A glutamate on an exposed strand marks this site on the target, Asp-hemolysin from Botrytis. Small nonpolar side chains lie beside it, with a methionine-bearing loop and the end of the chain nearby. All structures and binding effects here are computed estimates that experiments would have to confirm.

Target sequence: MPGNQLDGYGDWVVLHIINSMMSAQIEIKNVYLKHGKFHEMGNKDAEVSPATVNTYTIAPNTAKDIPSCGRASALYGTEGNVEVWAEGTKICKLFWSDPYSGNNDFQVQDYKMGPDSPYVVAVGDWNRSGGSLGNVHVEIAKKG

Starting binder, a 64-residue minibinder: MSEEYIKKLLEYMRERSLIFRALFPGFTKEQLRKILRKFGGKYKGKDPNDIRPFLLAFFLDYFR

A model of the two together, with the target as the first chain:
């Protein structure tokens, strides 16, 4: 590649999903990856398929990492979404975009907070500027 | 329940929970003491490793 581009791996995110519910398991569903790849934590060369991520569960009072990065030879970075489900109900959709060039973005979509929803979602800090999104903490709890 | 325990528990929640920090940034020891006095018996018999999810459930229900 011209310009000595190792930078596909420099466009990365780790979804750090924290299940702060007492008894409900989180299920990851409807995984979509527009650009980039998922990989094993700590090893960007070890690709993980979207189908595998689509099987992930997160036990109560535990956390799980879902890392993704750009492909080594691609100029697109990583972009996609996953849905967070529990108890047969969609809680939200997590959208990330870490393009090869330009600003990053992270959104919690399809989330309803109100009297009819027992779930609460909070998102930690993430990097809007160029470079990696970083480790994005997402905590899910349930009203008692 | 000792004052030291209440202080440590409040510090633990502030440190470990994004939800707690976002929704209860001004939560005081006195408020925590009142909640624990009201609901403290309901924690009895629960797995100690579930303290964070248990307290979040009570906090969210108490302040809804």
């Amino acid at each position: 590649m011209p310009g000595n581009q190792l930078d596909g791996y420099g466009d990365w995110v780790v979804l750090h999903i924290i299940n702060s519910m007492m008894s409900a398991q989180i299920e990851i569903k409807n995984v979509y990856l527009k650009h980039g790849k998922f990989h094993e934590m700590g090893n960007k060369d070890a690709e993980v398929s979207p189908a595998t991520v689509n099987t992930y569960t997160i036990a109560p009072n535990t956390a799980k990492d879902i890392p993704s990065c750009g492909r080594a030879s691609a100029l697109y970075g990583t972009e996609g979404n996953v849905e967070v489900w529990a108890e047969g109900t969609k809680i939200c959709k997590l959208f990330w975009s870490d393009p090869y060039s330009g600003n990053n973005d992270f959104q919690v979509q399809d989330y309803k907070m109100g009297p009819d929803s027992p779930y609460v979602v909070a998102v930690g800090d993430w990097n809007r500027s160029g470079g990696s999104l970083g480790n994005v903490h997402v905590e899910i709890a349930k009203k008692g | 329940m000792s004052e030291e325990y209440i202080k440590k528990l409040l510090e633990y929640m502030r440190e470990r929970s994004l939800i707690f920090r976002a929704l209860f940034p001004g939560f005081t020891k006195e408020q925590l003491r009142k909640i624990l006095r009201k609901f403290g018996g309901k924690y009895k018999g629960k797995d100690p490793n579930d303290i964070r999810p248990f307290l979040l459930a009570f906090f969210l229900d108490y302040f809804r």

The glutamate is the target's E139. The binder approaches the site with its second and fourth helices and adjoining loops. Every replacement is in the binder, and each design is made from and compared with the running best, initially the starting binder.

## Design 1: L23F/L60S

How is binding affected by L23F/L60S? In helix 2, L23 only grazes target V120; in helix 4, L60 rests on target V120 and K143.

Prediction: Very negatively. No convincing bound arrangement emerges. Serine probably leaves V120 without nonpolar cover, though the phenylalanine could also contribute.

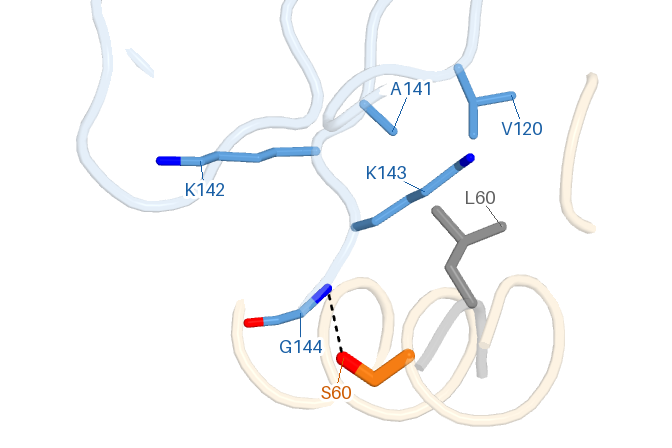
L60S beside target V120, A141 and K143, with the old side chain gray, the new one orange and target residues blue. These views use one predicted model apiece and draw its polar contacts as dashes; the text goes by what most predictions agree on, which may be fewer bonds.

## Design 2: A22K

Should A22K be avoided? A22, in helix 2, has no lasting contact with the target.

Prediction: Yes, binding drops. The binder's placement becomes uncertain. Lost contacts at this position cannot explain that, but a long, charged side chain may fit poorly so close to the interface.

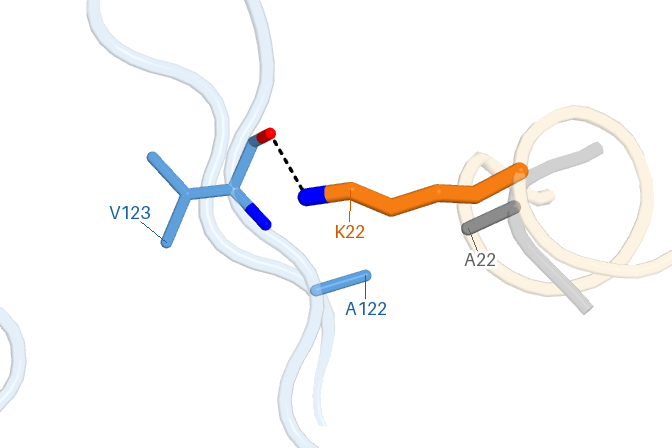
A22K near target A122 and V123.

## Design 3: L23Y

Is the interaction likely to be reinforced by L23Y, which replaces the leucine that just brushes target V120?

Prediction: Yes, likely reinforced. Tyrosine lies against target M113 and V120, its broad ring apparently covering nonpolar surface that leucine hardly reaches. This casts suspicion on L60S in design 1, although phenylalanine is not tested alone. L23Y joins the running best.

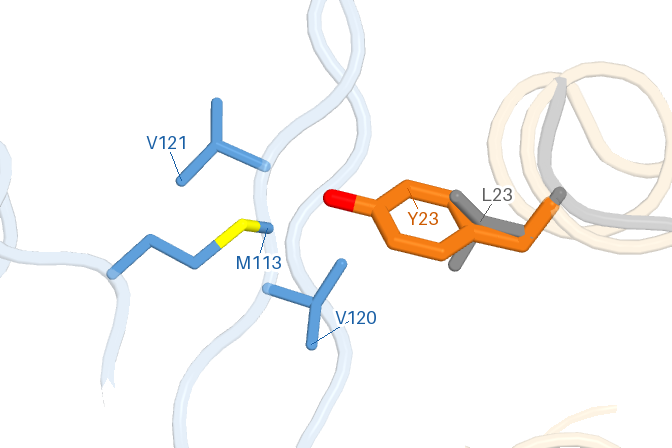
L23Y with target M113, V120 and V121.

## Design 4: D61K

Does D61K make the binder stick better? D61, in helix 4, sits against the target's last residue, G144.

Prediction: No, it makes binding much worse. Lysine still touches G144, but binder R52 loses its salt bridge to target E139, and binder P53 leaves target S20. These distant losses suggest that the helix shifts.

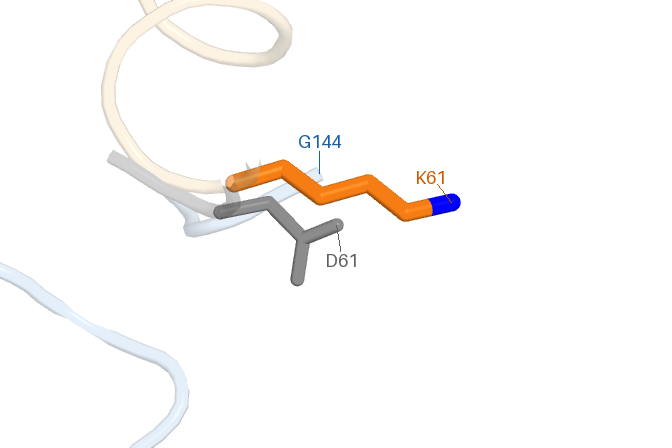
D61K next to target G144.

## Design 5: P53N

Does P53N do anything to binding? P53, early in helix 4, nestles against target S20, M21, M22 and N61.

Prediction: Yes, it weakens it. Asparagine keeps only S20 and M22, and the hydrogen bonds from binder N49 and R52 to target N61 disappear. Proline's rigid ring may both fill this spot and hold its neighbors in position.

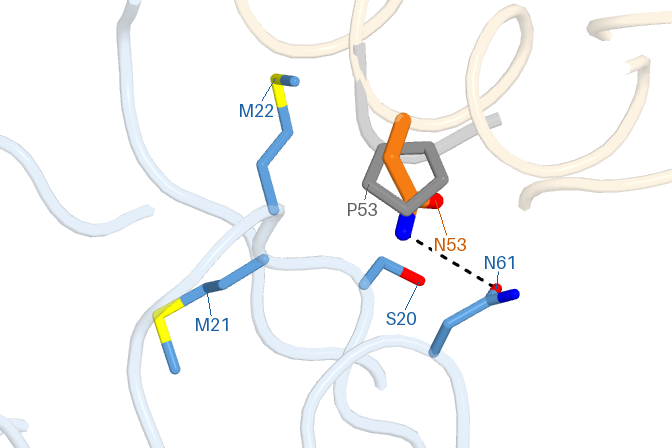
P53N among target S20, M21, M22 and N61.

## Design 6: S17K

Is the S17K variant better, worse or a tie? S17, in the loop before helix 2, hydrogen-bonds to target E139.

Prediction: Far worse. The binder finds no reliable position on the target. Although lysine complements glutamate in charge, it is probably too long to reproduce serine's close hydrogen bond.

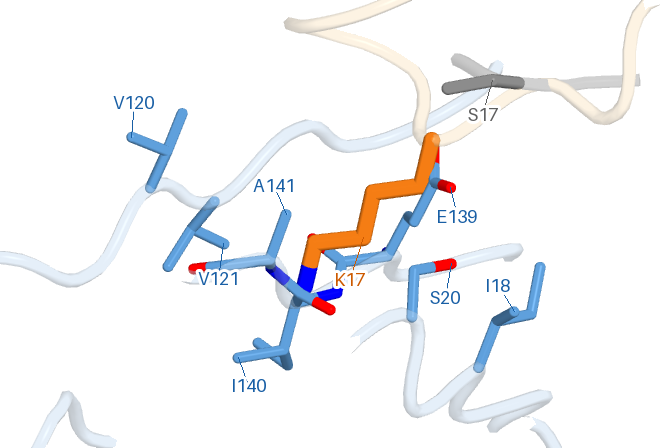
S17K, overlaid on the earlier design's pose, near target I18, S20 and E139.

## Design 7: S17H/L56Y

What happens to binding with S17H/L56Y? S17 bonds to target E139, while L56 in helix 4 leans on target A141.

Prediction: It suffers badly. No well-defined complex forms. Both replacements put rings where smaller side chains meet the target's strand, so either could cause crowding.

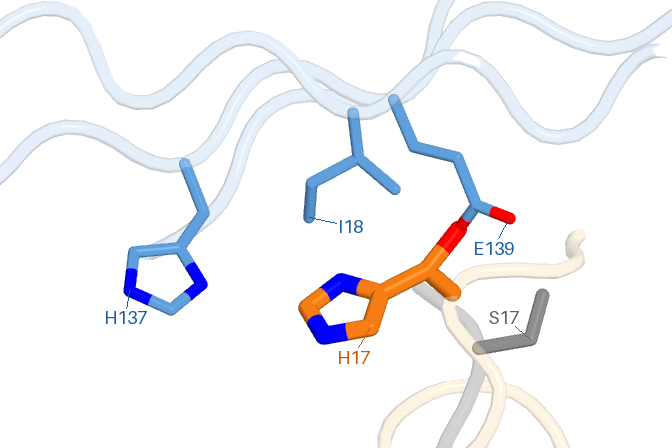
S17H near target I18, H137 and E139.

## Design 8: A57G/D61K

Should A57G/D61K be avoided? In helix 4, A57 touches target M22 and shares a backbone hydrogen bond with target G144, which D61 also contacts.

Prediction: No, it boosts binding. G57 gives up M22 but keeps the backbone bond, and K61 stays on G144. Binder D50 now touches target M22 and hydrogen-bonds to target N61, while binder L18 loses target A122.

Since D61K alone is strongly unfavorable in the same background, glycine makes the difference, perhaps by giving the helix room to settle. Whether A57G would help alone is unknown. Both replacements are carried forward.

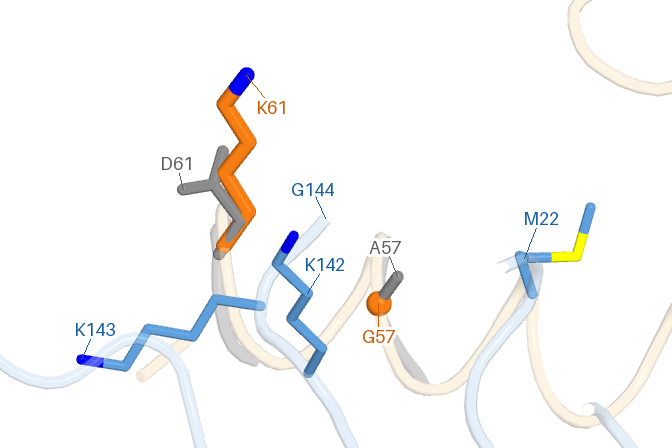
A57G/D61K with target M22, K143 and G144.

## Design 9: R52K/F59V

Is R52K/F59V likely to reinforce the interaction? In helix 4, R52 hydrogen-bonds to target S20 and N61 and forms a salt bridge with target E139; F59 makes no consistent contact.

Prediction: Yes, likely reinforced. K52 retains only the S20 bond, V59 stays off the target, and binder D50 loses its bond to target N61. The contacts do not explain the gain, and neither replacement can be credited alone. Both enter the running best.

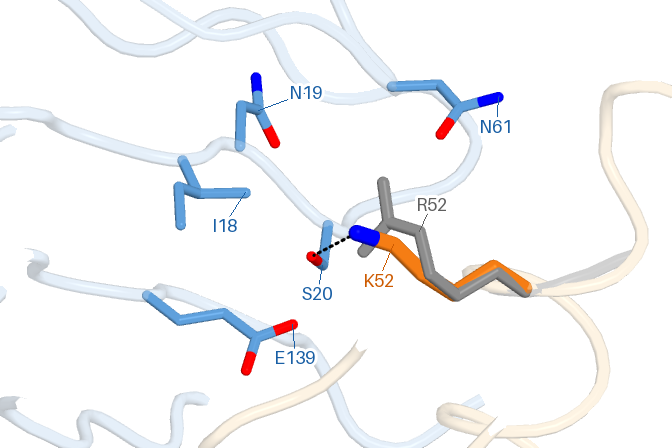
R52K near target S20, N61 and E139.

## Design 10: L18E

Would L18E help the binder hold on? L18, in helix 2, lies across target G124, H137 and E139, with A122 at the edge of its reach, and its backbone hydrogen-bonds to E139.

Prediction: No, binding is far worse. The model cannot dock the binder with confidence. Glutamate probably sacrifices nonpolar packing while bringing a negative charge up against E139.

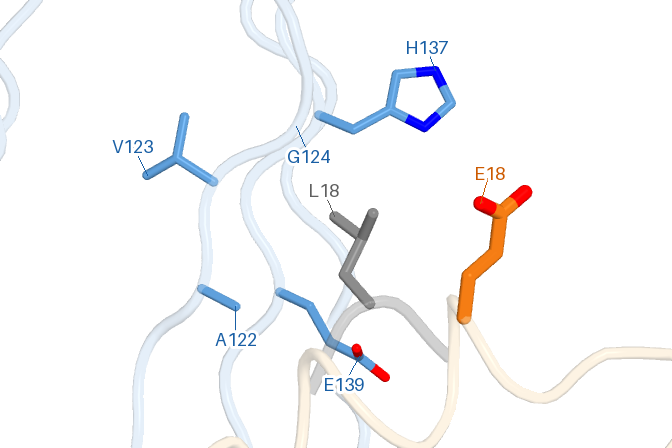
L18E, overlaid on the earlier design's pose, with target A122, G124, H137 and E139.

## Design 11: I19R/N49R

Does I19R/N49R affect binding at all? I19, in helix 2, covers target V120, A122, E139, I140 and A141, with a backbone hydrogen bond to E139. The backbone of N49, in a loop, bonds to target N61.

Prediction: Yes, it weakens it greatly. No dependable binding mode remains. Burying arginine on the largely nonpolar patch under I19 is a plausible cause, though N49R may share the responsibility.

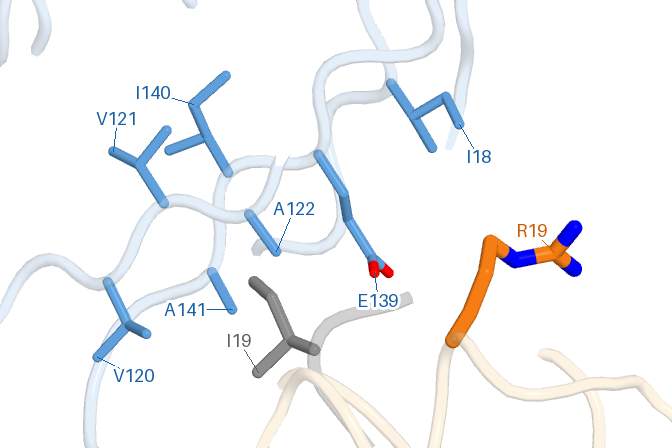
I19R, overlaid on the earlier design's pose, with target V120, A122, E139 and A141.

## Design 12: F54M/L60Q

How does F54M/L60Q rate: better, worse or a tie? In helix 4, F54 contacts target M22, and L60 contacts target V120 and K143.

Prediction: Far worse. M54 keeps M22, but Q60 touches only V120, and binder R64 comes close to the like-charged target K143. Together with design 1, this suggests that position 60 needs a nonpolar side chain, although neither design changes it alone.

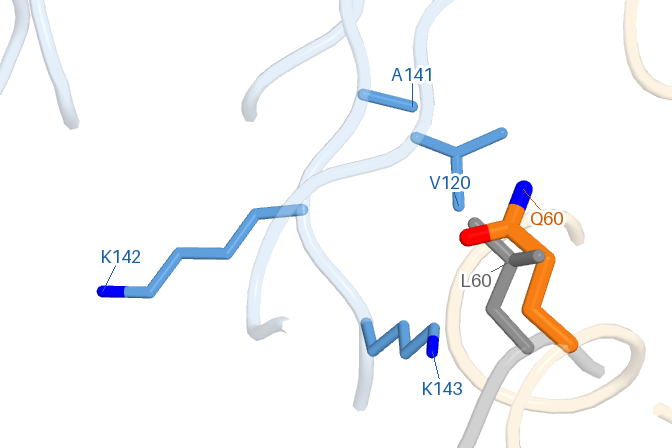
L60Q beside target V120, A141 and K143.

## Design 13: S17N/L18R

How does binding respond to S17N/L18R? Both original residues hydrogen-bond to target E139, and L18 also covers the neighboring strand surface around target G124 and H137.

Prediction: Very negatively. The binder has no clear resting place. With either charge at position 18 appearing in an unfavorable design, leucine's nonpolar fit seems to matter, though the larger asparagine at 17 may also interfere.

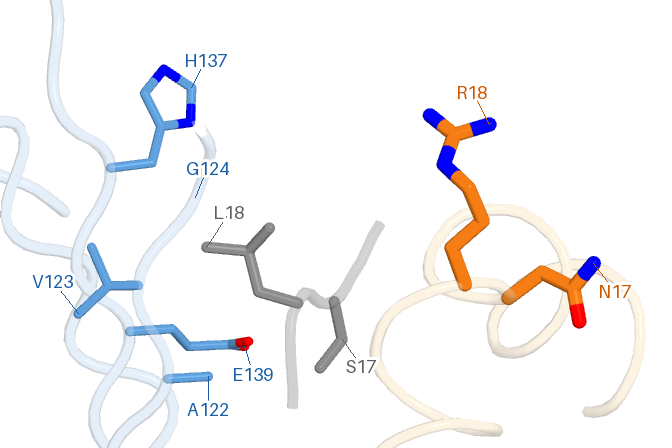
S17N/L18R, overlaid on the earlier design's pose, with target G124, H137 and E139.

## Design 14: S17K/I19Y

Is S17K/I19Y one to avoid? S17 bonds to target E139, and I19 fills the space between target V120, A122 and A141.

Prediction: Yes, binding drops sharply. No credible complex results. S17K is already damaging alone in design 6, so this says little about tyrosine at 19.

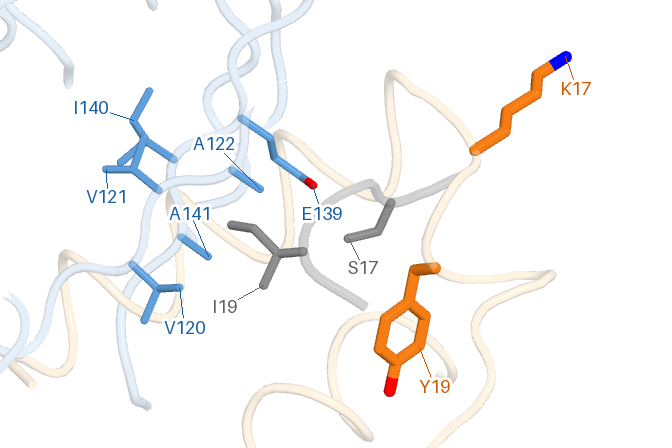
S17K/I19Y, overlaid on the earlier design's pose, with target V120, A122, E139 and A141.

## Design 15: I19V/I51A

Is the interaction likely to be strengthened by I19V/I51A? I19 sits on the target's strands around V120 and A141, whereas I51 in helix 4 has no regular target contact.

Prediction: No, likely left about as is. V19 loses target I140 but preserves the other packing and the backbone bond to E139, and A51 remains out of contact. Valine's similar branched, nonpolar shape seems sufficient. The running best is unchanged.

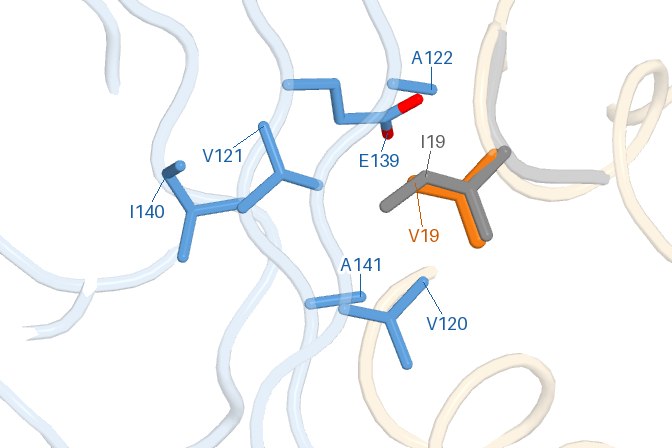
I19V with target V120, A122, E139, I140 and A141.

## Design 16: P53N

Does P53N improve binding now that its neighbors include K52 and G57? P53 still rests on target S20, M21, M22 and N61.

Prediction: No, it makes binding worse. Asparagine contacts S20, M21 and M22 and even hydrogen-bonds to the backbone of M21. However, it loses target N61, as does binder N49. That loss also occurs in design 5, suggesting that proline helps seat the adjoining loop.

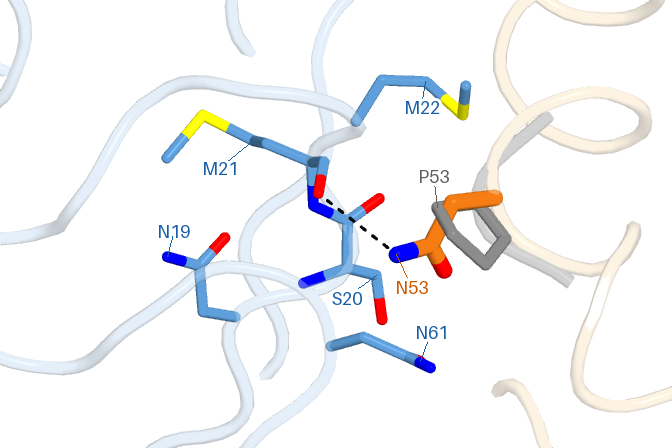
P53N with target S20, M21, M22 and N61.

## What does this target want from a binder?

The best overall is design 9, which carries L23Y/R52K/A57G/F59V/D61K. It has a confidently modelled interface and is predicted to bind far better than the starting binder.

Final sequence: MSEEYIKKLLEYMRERSLIFRAYFPGFTKEQLRKILRKFGGKYKGKDPNDIKPFLLGFVLKYFR

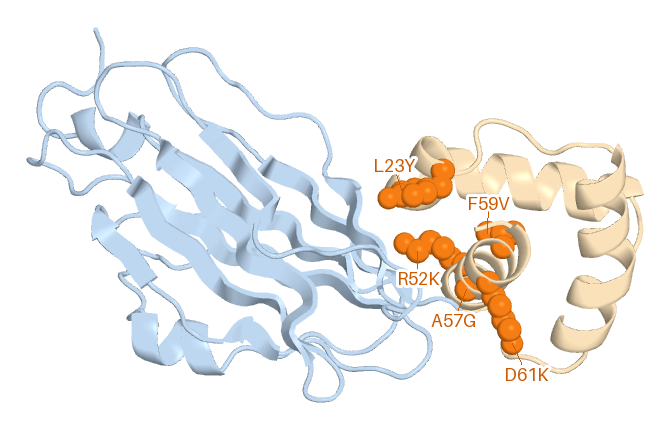
The final complex, with the target pale blue, the binder pale orange and side chains that differ from the start as orange spheres.

The predictions favor a close fit around target E139: a small hydrogen-bonding serine at binder position 17, leucine at 18, and isoleucine or valine at 19, with the backbone of 18 and 19 bonding to the glutamate. Tyrosine at 23 adds cover over target V120, while position 22 does better as alanine than as lysine.

Along helix 4, they favor proline at 53 against the target's S20 to M22 loop and N61. The best design also keeps nonpolar F54, L56 and L60 on target M22, A141 and V120 respectively, though none is tested alone. Lysine at 61 is favored only together with glycine at 57, whose backbone bonds to target G144. K52 and V59 are supported as a pair, so the salt bridge from position 52 to E139 appears dispensable.

The predictions argue against larger side chains at 17, charge at 18, and asparagine at 53. On evidence from paired replacements only, they also discourage charge at 19 and polar residues at 60.